# Substitutions in a nanobody against a DUF4222 protein

The target is a DUF4222 domain-containing protein from Enterobacteriaceae, or possibly one domain of it. The site considered here spans helices, strands and loops.

Target sequence: MFSLVQRGQLYADDNGWPVIIYDCDARRVVCRRENGRLRPVSIGEFNGRFERLEHDEYRQIKAEMAQEENIKNLRALRGRSG

Starting nanobody (VHH, 124 residues): EVQLVESGGGVVQPGRSLRLSCAASGFTLSFRGMHWVRQAPGKGLEWIGNIKVRGSTNYNPSLKSLVTISRDDSTNTLYLQMNSLRAEDTAIYYCARPGRSDDDDDDFDDFDYWGKGTLVTVSS

In silico complex, binder last:
């Protein structure tokens, strides 16, 4: 294997932000974040900062992101009423 | 509800080793890149290294031969192993969790949570 980066593969950056490979060529990898934003990353930066995820890992990380966002929203409401 | 609690600091003699712990709660440690940072008395923050989601690590080149970062997913705990300690390693050691920014600058390393730190004093 498959050291080749391909469209549709699942990765996380070094901070744990999950991405899907949108496009790639000899110079760069274009990553799509959950919010739909596309970010071109040079091959060198990609290889140094990104890690391949399994499907279950990707889904679990996304679930935790959603849970944290819900908790932040609830706390903001409680702080205002507090 | 996110908390990071460092422990394991204390007074050690030069040349000895020490392992610091960072107990995490309120989130799954292995879903985040985690960092160790230290601050010597009267000096600025110095980045030690990080551990990524799948466990690969990056280290400050000046410290690479002296430190090892690891984690235990079953206890949700991050570790910093330090070897061959020197007086210049005296510092408060912090573990830190990077935030996930929604802006376009993904080179920016903002930490959203820090521990209180644990003091390591290396002295004879």
């Amino acid at each position: 294997m498959f050291s080749l980066v391909q469209r549709g593969q699942l990765y996380a950056d070094d901070n744990g932000w999950p991405v899907i490979i949108y496009d790639c060529d000899a110079r760069r990898v274009v990553c799509r974040r959950e919010n739909g934003r596309l970010r071109p990353v040079s091959i060198g930066e990609f290889n140094g900062r990104f890690e391949r995820l399994e499907h279950d890992e990707y889904r679990q990380i996304k679930a935790e992101m959603a849970q944290e966002e819900n908790i932040k929203n609830l706390r903001a409401l409680r702080g205002r009423s507090g | 509800e996110v908390q990071l609690v460092e422990s394991g600091g204390g007074v050690v003699q030069p040349g000895r080793s020490l392992r610091l712990s960072c107990a995490a709660s309120g989130f799954t440690l292995s879903f985040r890149g985690m960092h160790w940072v230290r601050q010597a008395p009267g000096k600025g923050l110095e980045w030690i290294g990080n551990i990524k989601v799948r466990g690969s690590t990056n280290y400050n080149p000046s410290l690479k031969s002296l430190v090892t970062i690891s984690r235990d997913d079953s206890t949700n705990t991050l570790y910093l192993q330090m070897n061959s300690l020197r007086a210049e390693d005296t510092a408060i050691y912090y573990c830190a969790r990077p935030g996930r920014s929604d802006d376009d600058d993904d080179d920016f390393d903002d930490f959203d949570y820090w521990g209180k730190g644990t003091l390591v004093t290396v002295s004879s």

All structures and binding changes here are computational predictions, unconfirmed by measurement. Numbering runs sequentially along each chain and follows no antibody scheme. Each candidate is compared with the parent sequence, the best design so far.

## F to P at position 27, F to M at position 31, N to D at position 58

These substitutions remove two aromatic rings from CDR1 and add an acid to CDR2. The parent sequence has no reliable pose, so its contacts are unknown. The changes may render the binder less potent in predicted binding, and are dropped. The candidate cannot be placed either, leaving the cause open.

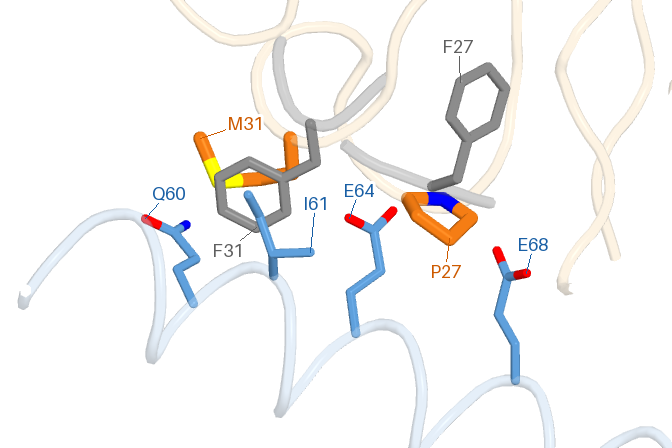
F to M at position 31 and F to P at position 27, old side chains gray and new ones orange, with target Q60, I61, E64 and E68 in blue. Each close-up shows one of several predicted models, with close polar atoms joined by dashes; some don't hold up in repeat predictions, and the text doesn't count them.

## R to Y at position 100

An aromatic ring replaces a CDR3 arginine whose contacts are unknown. This is predicted to render the binder neither more nor less potent. The pose remains uncertain, and the parent sequence stays.

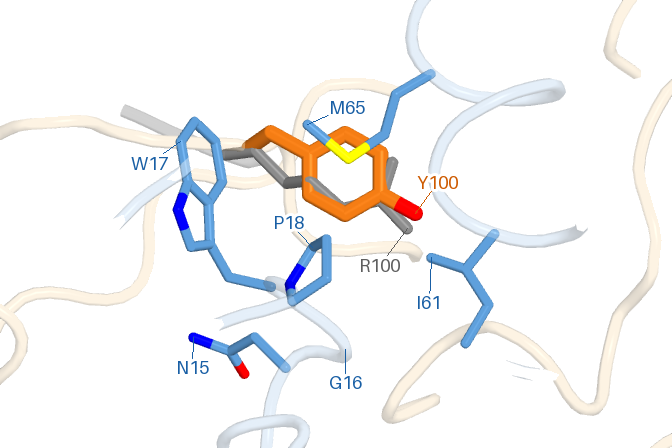
R to Y at position 100, with target N15, G16, W17 and M65.

## R to L at position 100, D to K at position 104

CDR3, still without assignable contacts, trades an arginine for leucine and an acid for a base. The pair does essentially nothing to predicted binding. No dependable pose emerges, and neither substitution is kept.

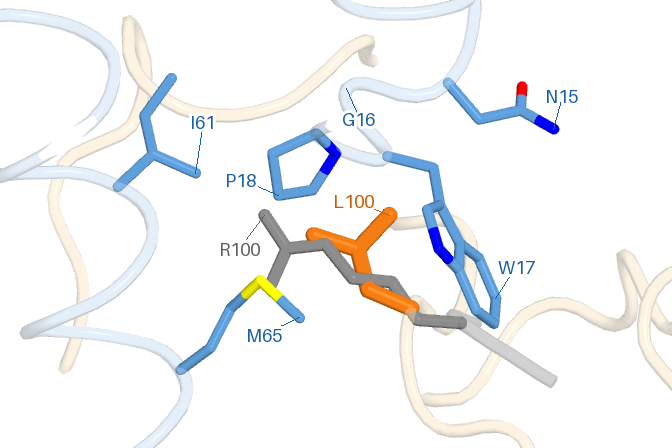
R to L at position 100, with target W17, P18, I61 and M65.

## V to L at position 53

A CDR2 valine with no known partners grows by one carbon. The prediction is that this may render the binder more potent, and the candidate becomes the parent sequence.

The complex can now be modelled with confidence, with binder L53 brushing target A12, D13, G16, L53 and I61. Leucine's reach may suit this partly hydrophobic patch, although such light contact hardly explains the whole gain.

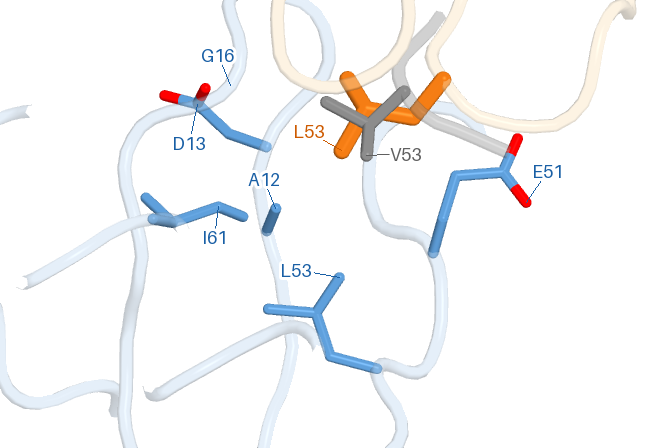
V to L at position 53, with target A12, D13, G16, L53 and I61.

## R to N at position 54, R to V at position 100

Binder R54, in CDR2, lies against target E51, hydrogen-bonds to the R52 backbone and forms a salt bridge with E57. Binder R100 bonds to the target G16 backbone and rests on W17 and M65. Replacing both is predicted to render the binder less potent, so the parent sequence stays.

The pose becomes uncertain. The shorter, neutral side chains probably cannot replace the arginines' contacts, but neither can be blamed alone.

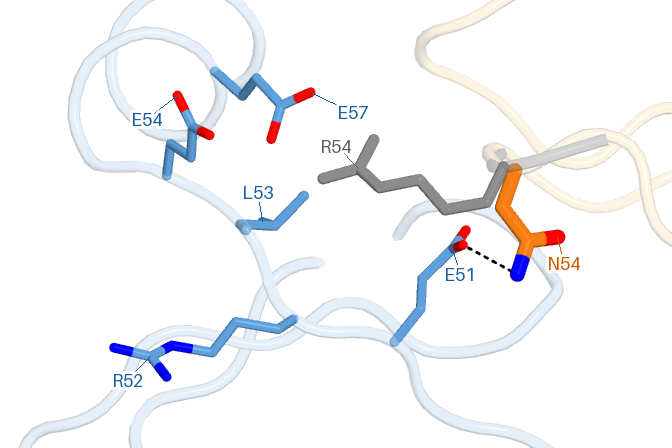
R to N at position 54, with target E51, R52 and E57.

## F to K at position 31, R to M at position 100, S to M at position 101

Binder F31 sits against the target's helical E57, Q60, I61 and E64. Binder R100 contacts target G16, W17 and M65, while binder S101 grazes W17. The variant's predicted effect is to reduce binding, and it is dropped.

No reliable pose remains. Losing the ring against the helix is one plausible cause, though the substitutions are not separated.

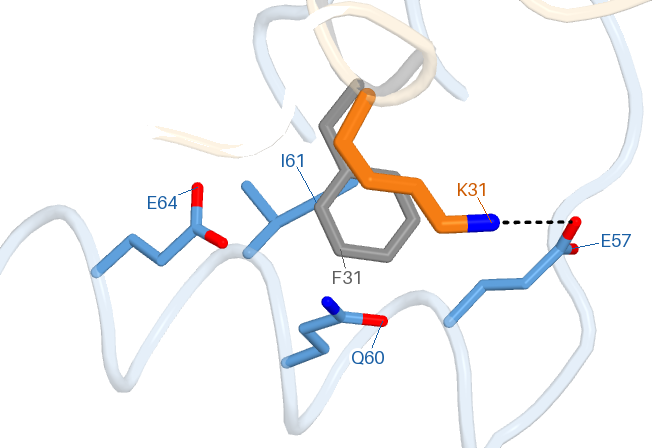
F to K at position 31, with target E57, Q60, I61 and E64.

## G to N at position 33

Binder G33, in CDR1, only skims target D14, N15 and G16. Asparagine may render the binder more potent in predicted binding, and it is carried forward.

Binder N33 lies against target D14 and hydrogen-bonds to its backbone. Binder K52 gains a salt bridge to D14 and binder V2 meets target E68, while binder P98 eases off target N15. A polar side chain probably anchors this target loop better than glycine can.

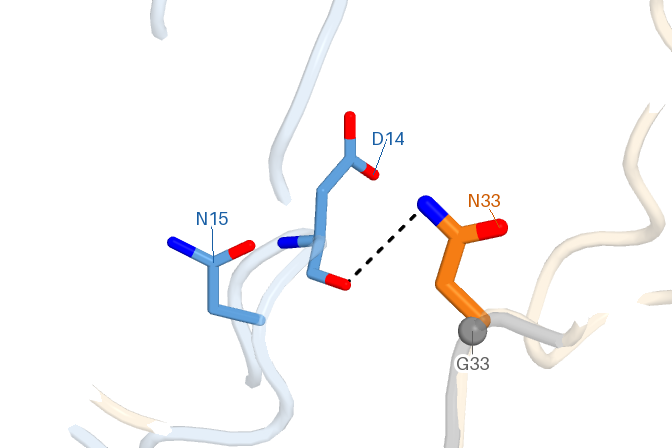
G to N at position 33, with target D14 and N15.

## S to A at position 101

The backbone of binder S101 now hydrogen-bonds to target W17 and R33. Removing its hydroxyl is predicted to render the binder less potent, so serine stays.

Alanine makes no lasting contact, and binder R32 and R100 lose their bonds to the target backbone at N15 and G16. Since alanine has the same backbone atoms, the hydroxyl may act indirectly by shaping CDR3.

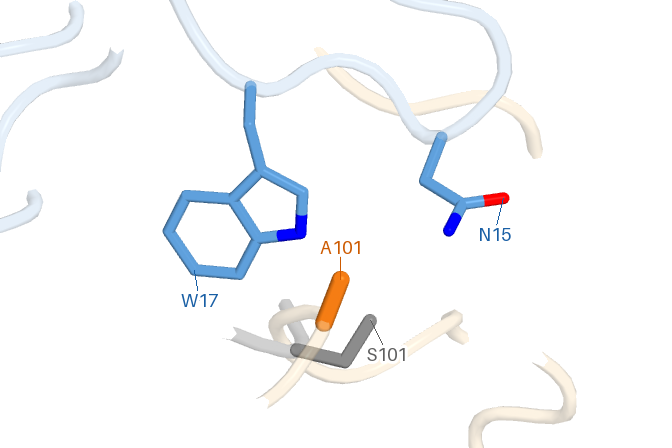
S to A at position 101, with target N15 and W17.

## N to D at position 33, R to Y at position 100, S to T at position 101

Binder N33 holds target D14, binder R100 meets target G16, W17 and M65, and binder S101 bonds to target W17 and R33. What this variant does to predicted binding is reduce it greatly, and it is discarded.

Binder D33 touches target N15, the tyrosine lies on W17 and M65, and the threonine backbone bonds to target R33. Binder K52 loses its salt bridge to target D14. Repulsion between the new aspartate and D14 is a likely contributor, though it is not tested alone.

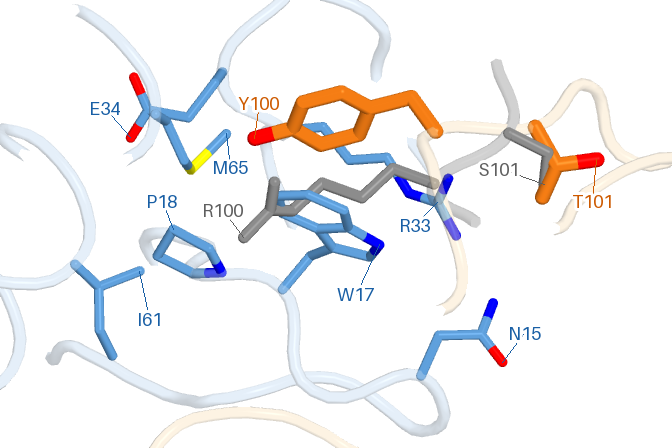
R to Y at position 100 and S to T at position 101, with target W17, R33 and M65.

## P to R at position 98, S to T at position 101

In CDR3, P98 lightly touches target D14 and N15, and the S101 backbone bonds to target W17 and R33. The pair may render the binder more potent in computed binding, and both enter the parent sequence.

Binder R98 hydrogen-bonds to target N15, and the threonine backbone to N15 and W17. Binder T28 gains a bond to target Q60, and binder D102 a salt bridge to target R33. These gains probably outweigh some loosening at binder R32 and N33, but the credit cannot be divided.

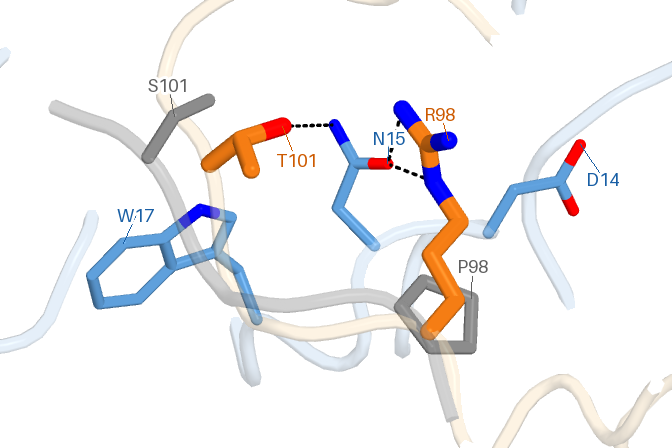
S to T at position 101 and P to R at position 98, with target D14, N15 and W17.

## G to K at position 99, D to T at position 104, D to S at position 105

Binder G99 grazes target N15. Binder D104 forms salt bridges with target R39 and R49 but sits near the like-charged E45, while binder D105 has no stable partner. The substitutions leave predicted potency about the same and are not kept.

Lysine also just grazes N15, and neither threonine nor serine holds the target. Lost attraction and relieved repulsion at position 104 may cancel.

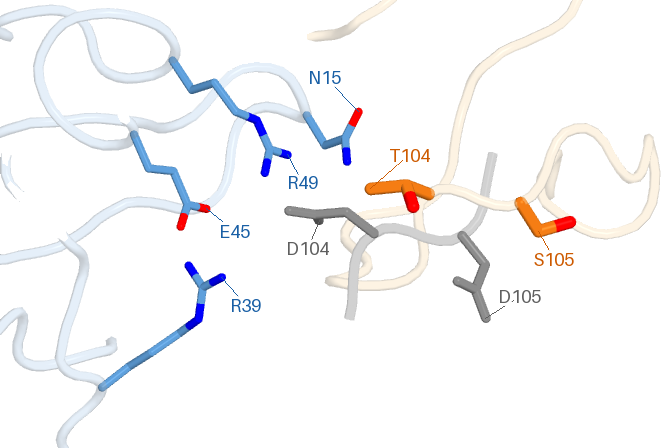
D to T at position 104 and D to S at position 105, with target R39, E45 and R49.

## G to K at position 99, R to Y at position 100, D to T at position 104

Binder G99 and D104 start with the same contacts, and binder R100 bonds to the target G16 backbone while resting on G16, W17 and M65. The variant's predicted effect is to improve binding, and it becomes the parent sequence.

Binder Y100 covers target N15, G16, W17 and M65, and binder D102 gains a salt bridge to target R39. The lysine and threonine make little contact. Comparison with the previous candidate points to the tyrosine, although position 105 also differs. Its ring may suit the tryptophan and methionine surface, but context seems to matter, since earlier candidates carrying it show no gain.

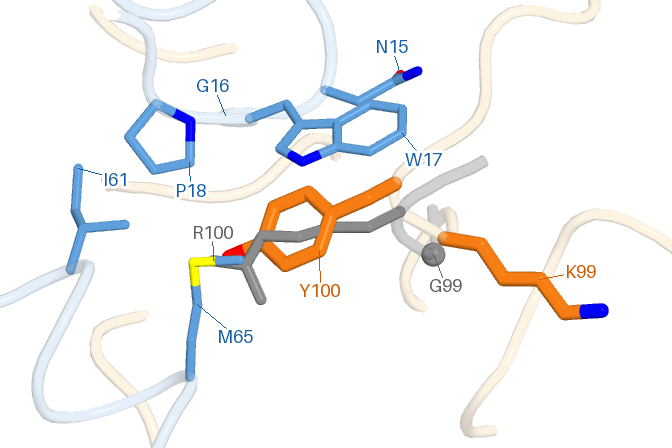
R to Y at position 100 and G to K at position 99, with target N15, G16, W17 and M65.

## L to R at position 53

Binder L53 lightly touches target A12, E51 and L53. Arginine may render the binder far less potent in predicted binding, so leucine stays.

The arginine bonds to the target R52 backbone, lies against target L53 and pairs with E57. However, the pose shifts and binder R54 loses its own salt bridge to E57. The neighbouring arginines probably compete, so the new contacts come at the expense of established ones.

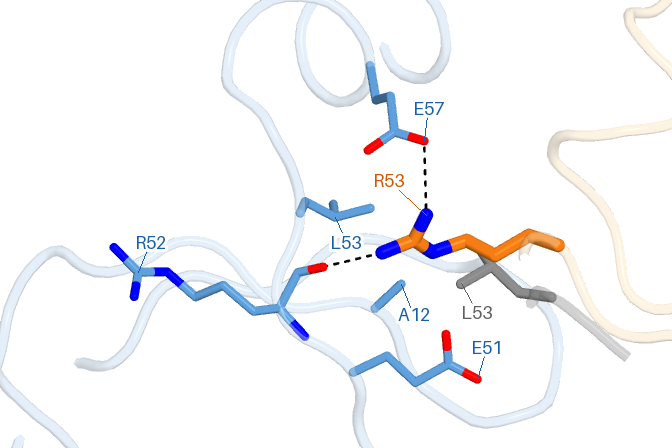
L to R at position 53, with target R52, L53 and E57.

## Y to T at position 100, T to W at position 101

Binder Y100 covers target N15, G16, W17 and M65, and the binder T101 backbone bonds to N15. The pair is predicted to render the binder far less potent and is dropped.

Binder T100 reaches only target W17, while binder W101 lies against target W17, R33 and R39. Binder R98 loses its bond to N15, and binder D102 its bridge to R39. A ring one position along apparently cannot replace the tyrosine, and may crowd its neighbours.

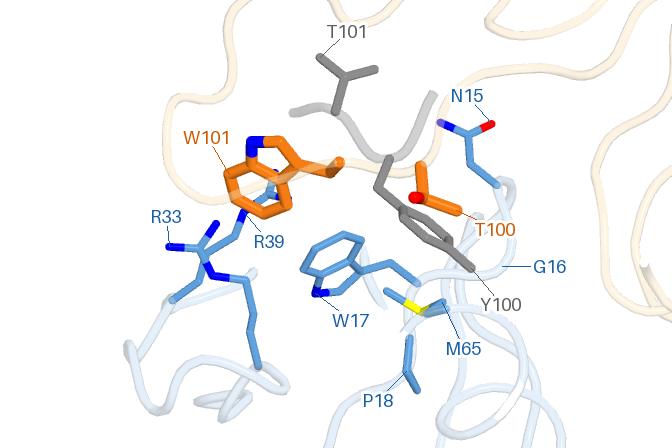
Y to T at position 100 and T to W at position 101, with target W17, R33, R39 and M65.

## Y to A at position 100

This substitution removes the binder ring lying across target N15, G16, W17 and M65. What it does to predicted binding is reduce it greatly, so tyrosine stays.

Alanine retains only W17, and binder D102 loses target R39. As a single substitution, this is direct support for the value of broad packing here.

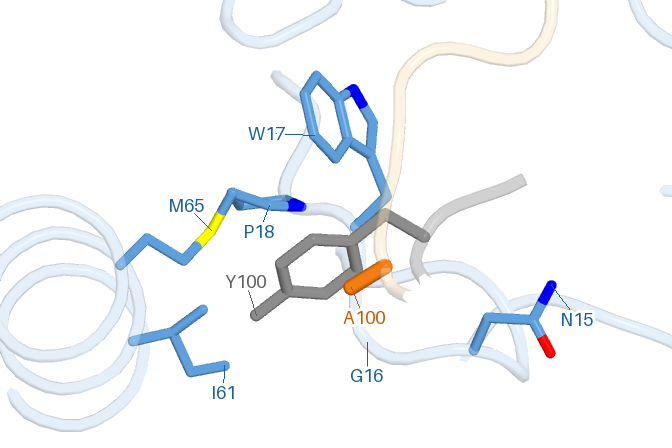
Y to A at position 100, with target N15, G16, W17 and M65.

## T to D at position 28, T to R at position 101

Binder T28, in CDR1, hydrogen-bonds to target Q60 and E64, and the binder T101 backbone to target N15. The pair may render the binder far less potent in predicted binding, and is discarded.

The candidate cannot be placed reliably. Aspartate might repel target E64, or arginine might fit poorly near target R33, but neither idea is isolated.

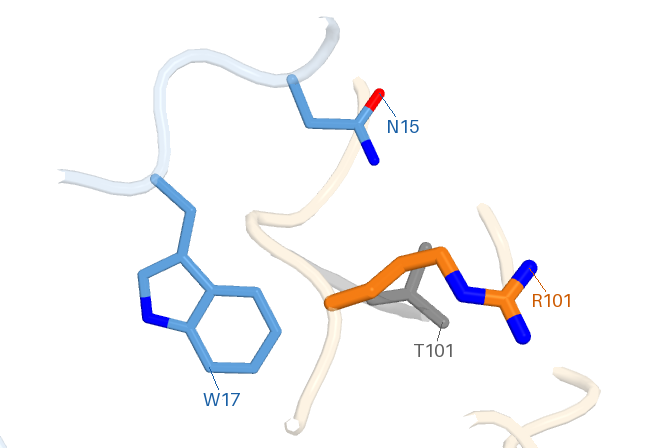
T to R at position 101, laid onto the parent sequence's pose, with target N15 and W17.

## The resulting design

The best design is the candidate that introduces K99, Y100 and T104, inheriting N33, L53, R98 and T101. It is predicted to bind far better than the start, with a confidently modelled interface.

Final sequence: EVQLVESGGGVVQPGRSLRLSCAASGFTLSFRNMHWVRQAPGKGLEWIGNIKLRGSTNYNPSLKSLVTISRDDSTNTLYLQMNSLRAEDTAIYYCARRKYTDDTDDDFDDFDYWGKGTLVTVSS

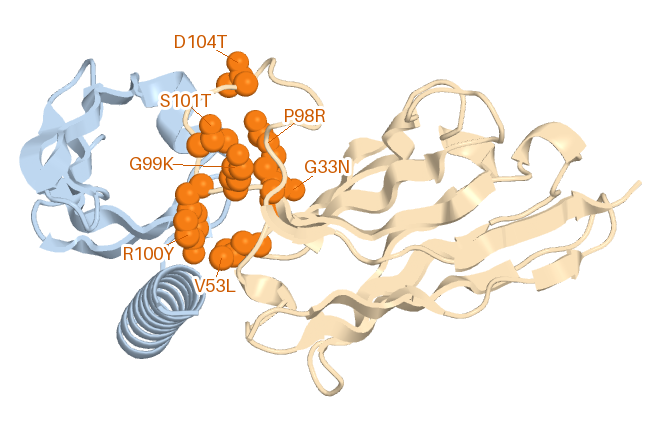
The whole final complex, with the target pale blue, the binder pale orange and side chains that differ from the start as orange spheres.

## What this target wants from a binder

The predictions favor polar partners for the target's D14 and N15 loop, supplied by binder R32, N33, K52, R98 and the T101 backbone. They also favor aromatic packing, with binder Y100 over target W17 and M65 and, less directly tested, binder F31 against the helix around target I61. On the binder, position 53 does best with leucine, and position 101 with a small hydroxyl-bearing side chain.

Complementary charges surround this core in the model: binder R54 and R97 meet target E57 and E68, while binder D102 and E1 meet target R33, R39 and R75. Binder T28 adds hydrogen bonds to target Q60 and E64.

The predictions argue most directly against arginine at binder position 53 and alanine at 100 or 101. Combined substitutions also suggest avoiding acids at 28 and 33, bulky side chains at 101, and the loss of binder F31 or R54.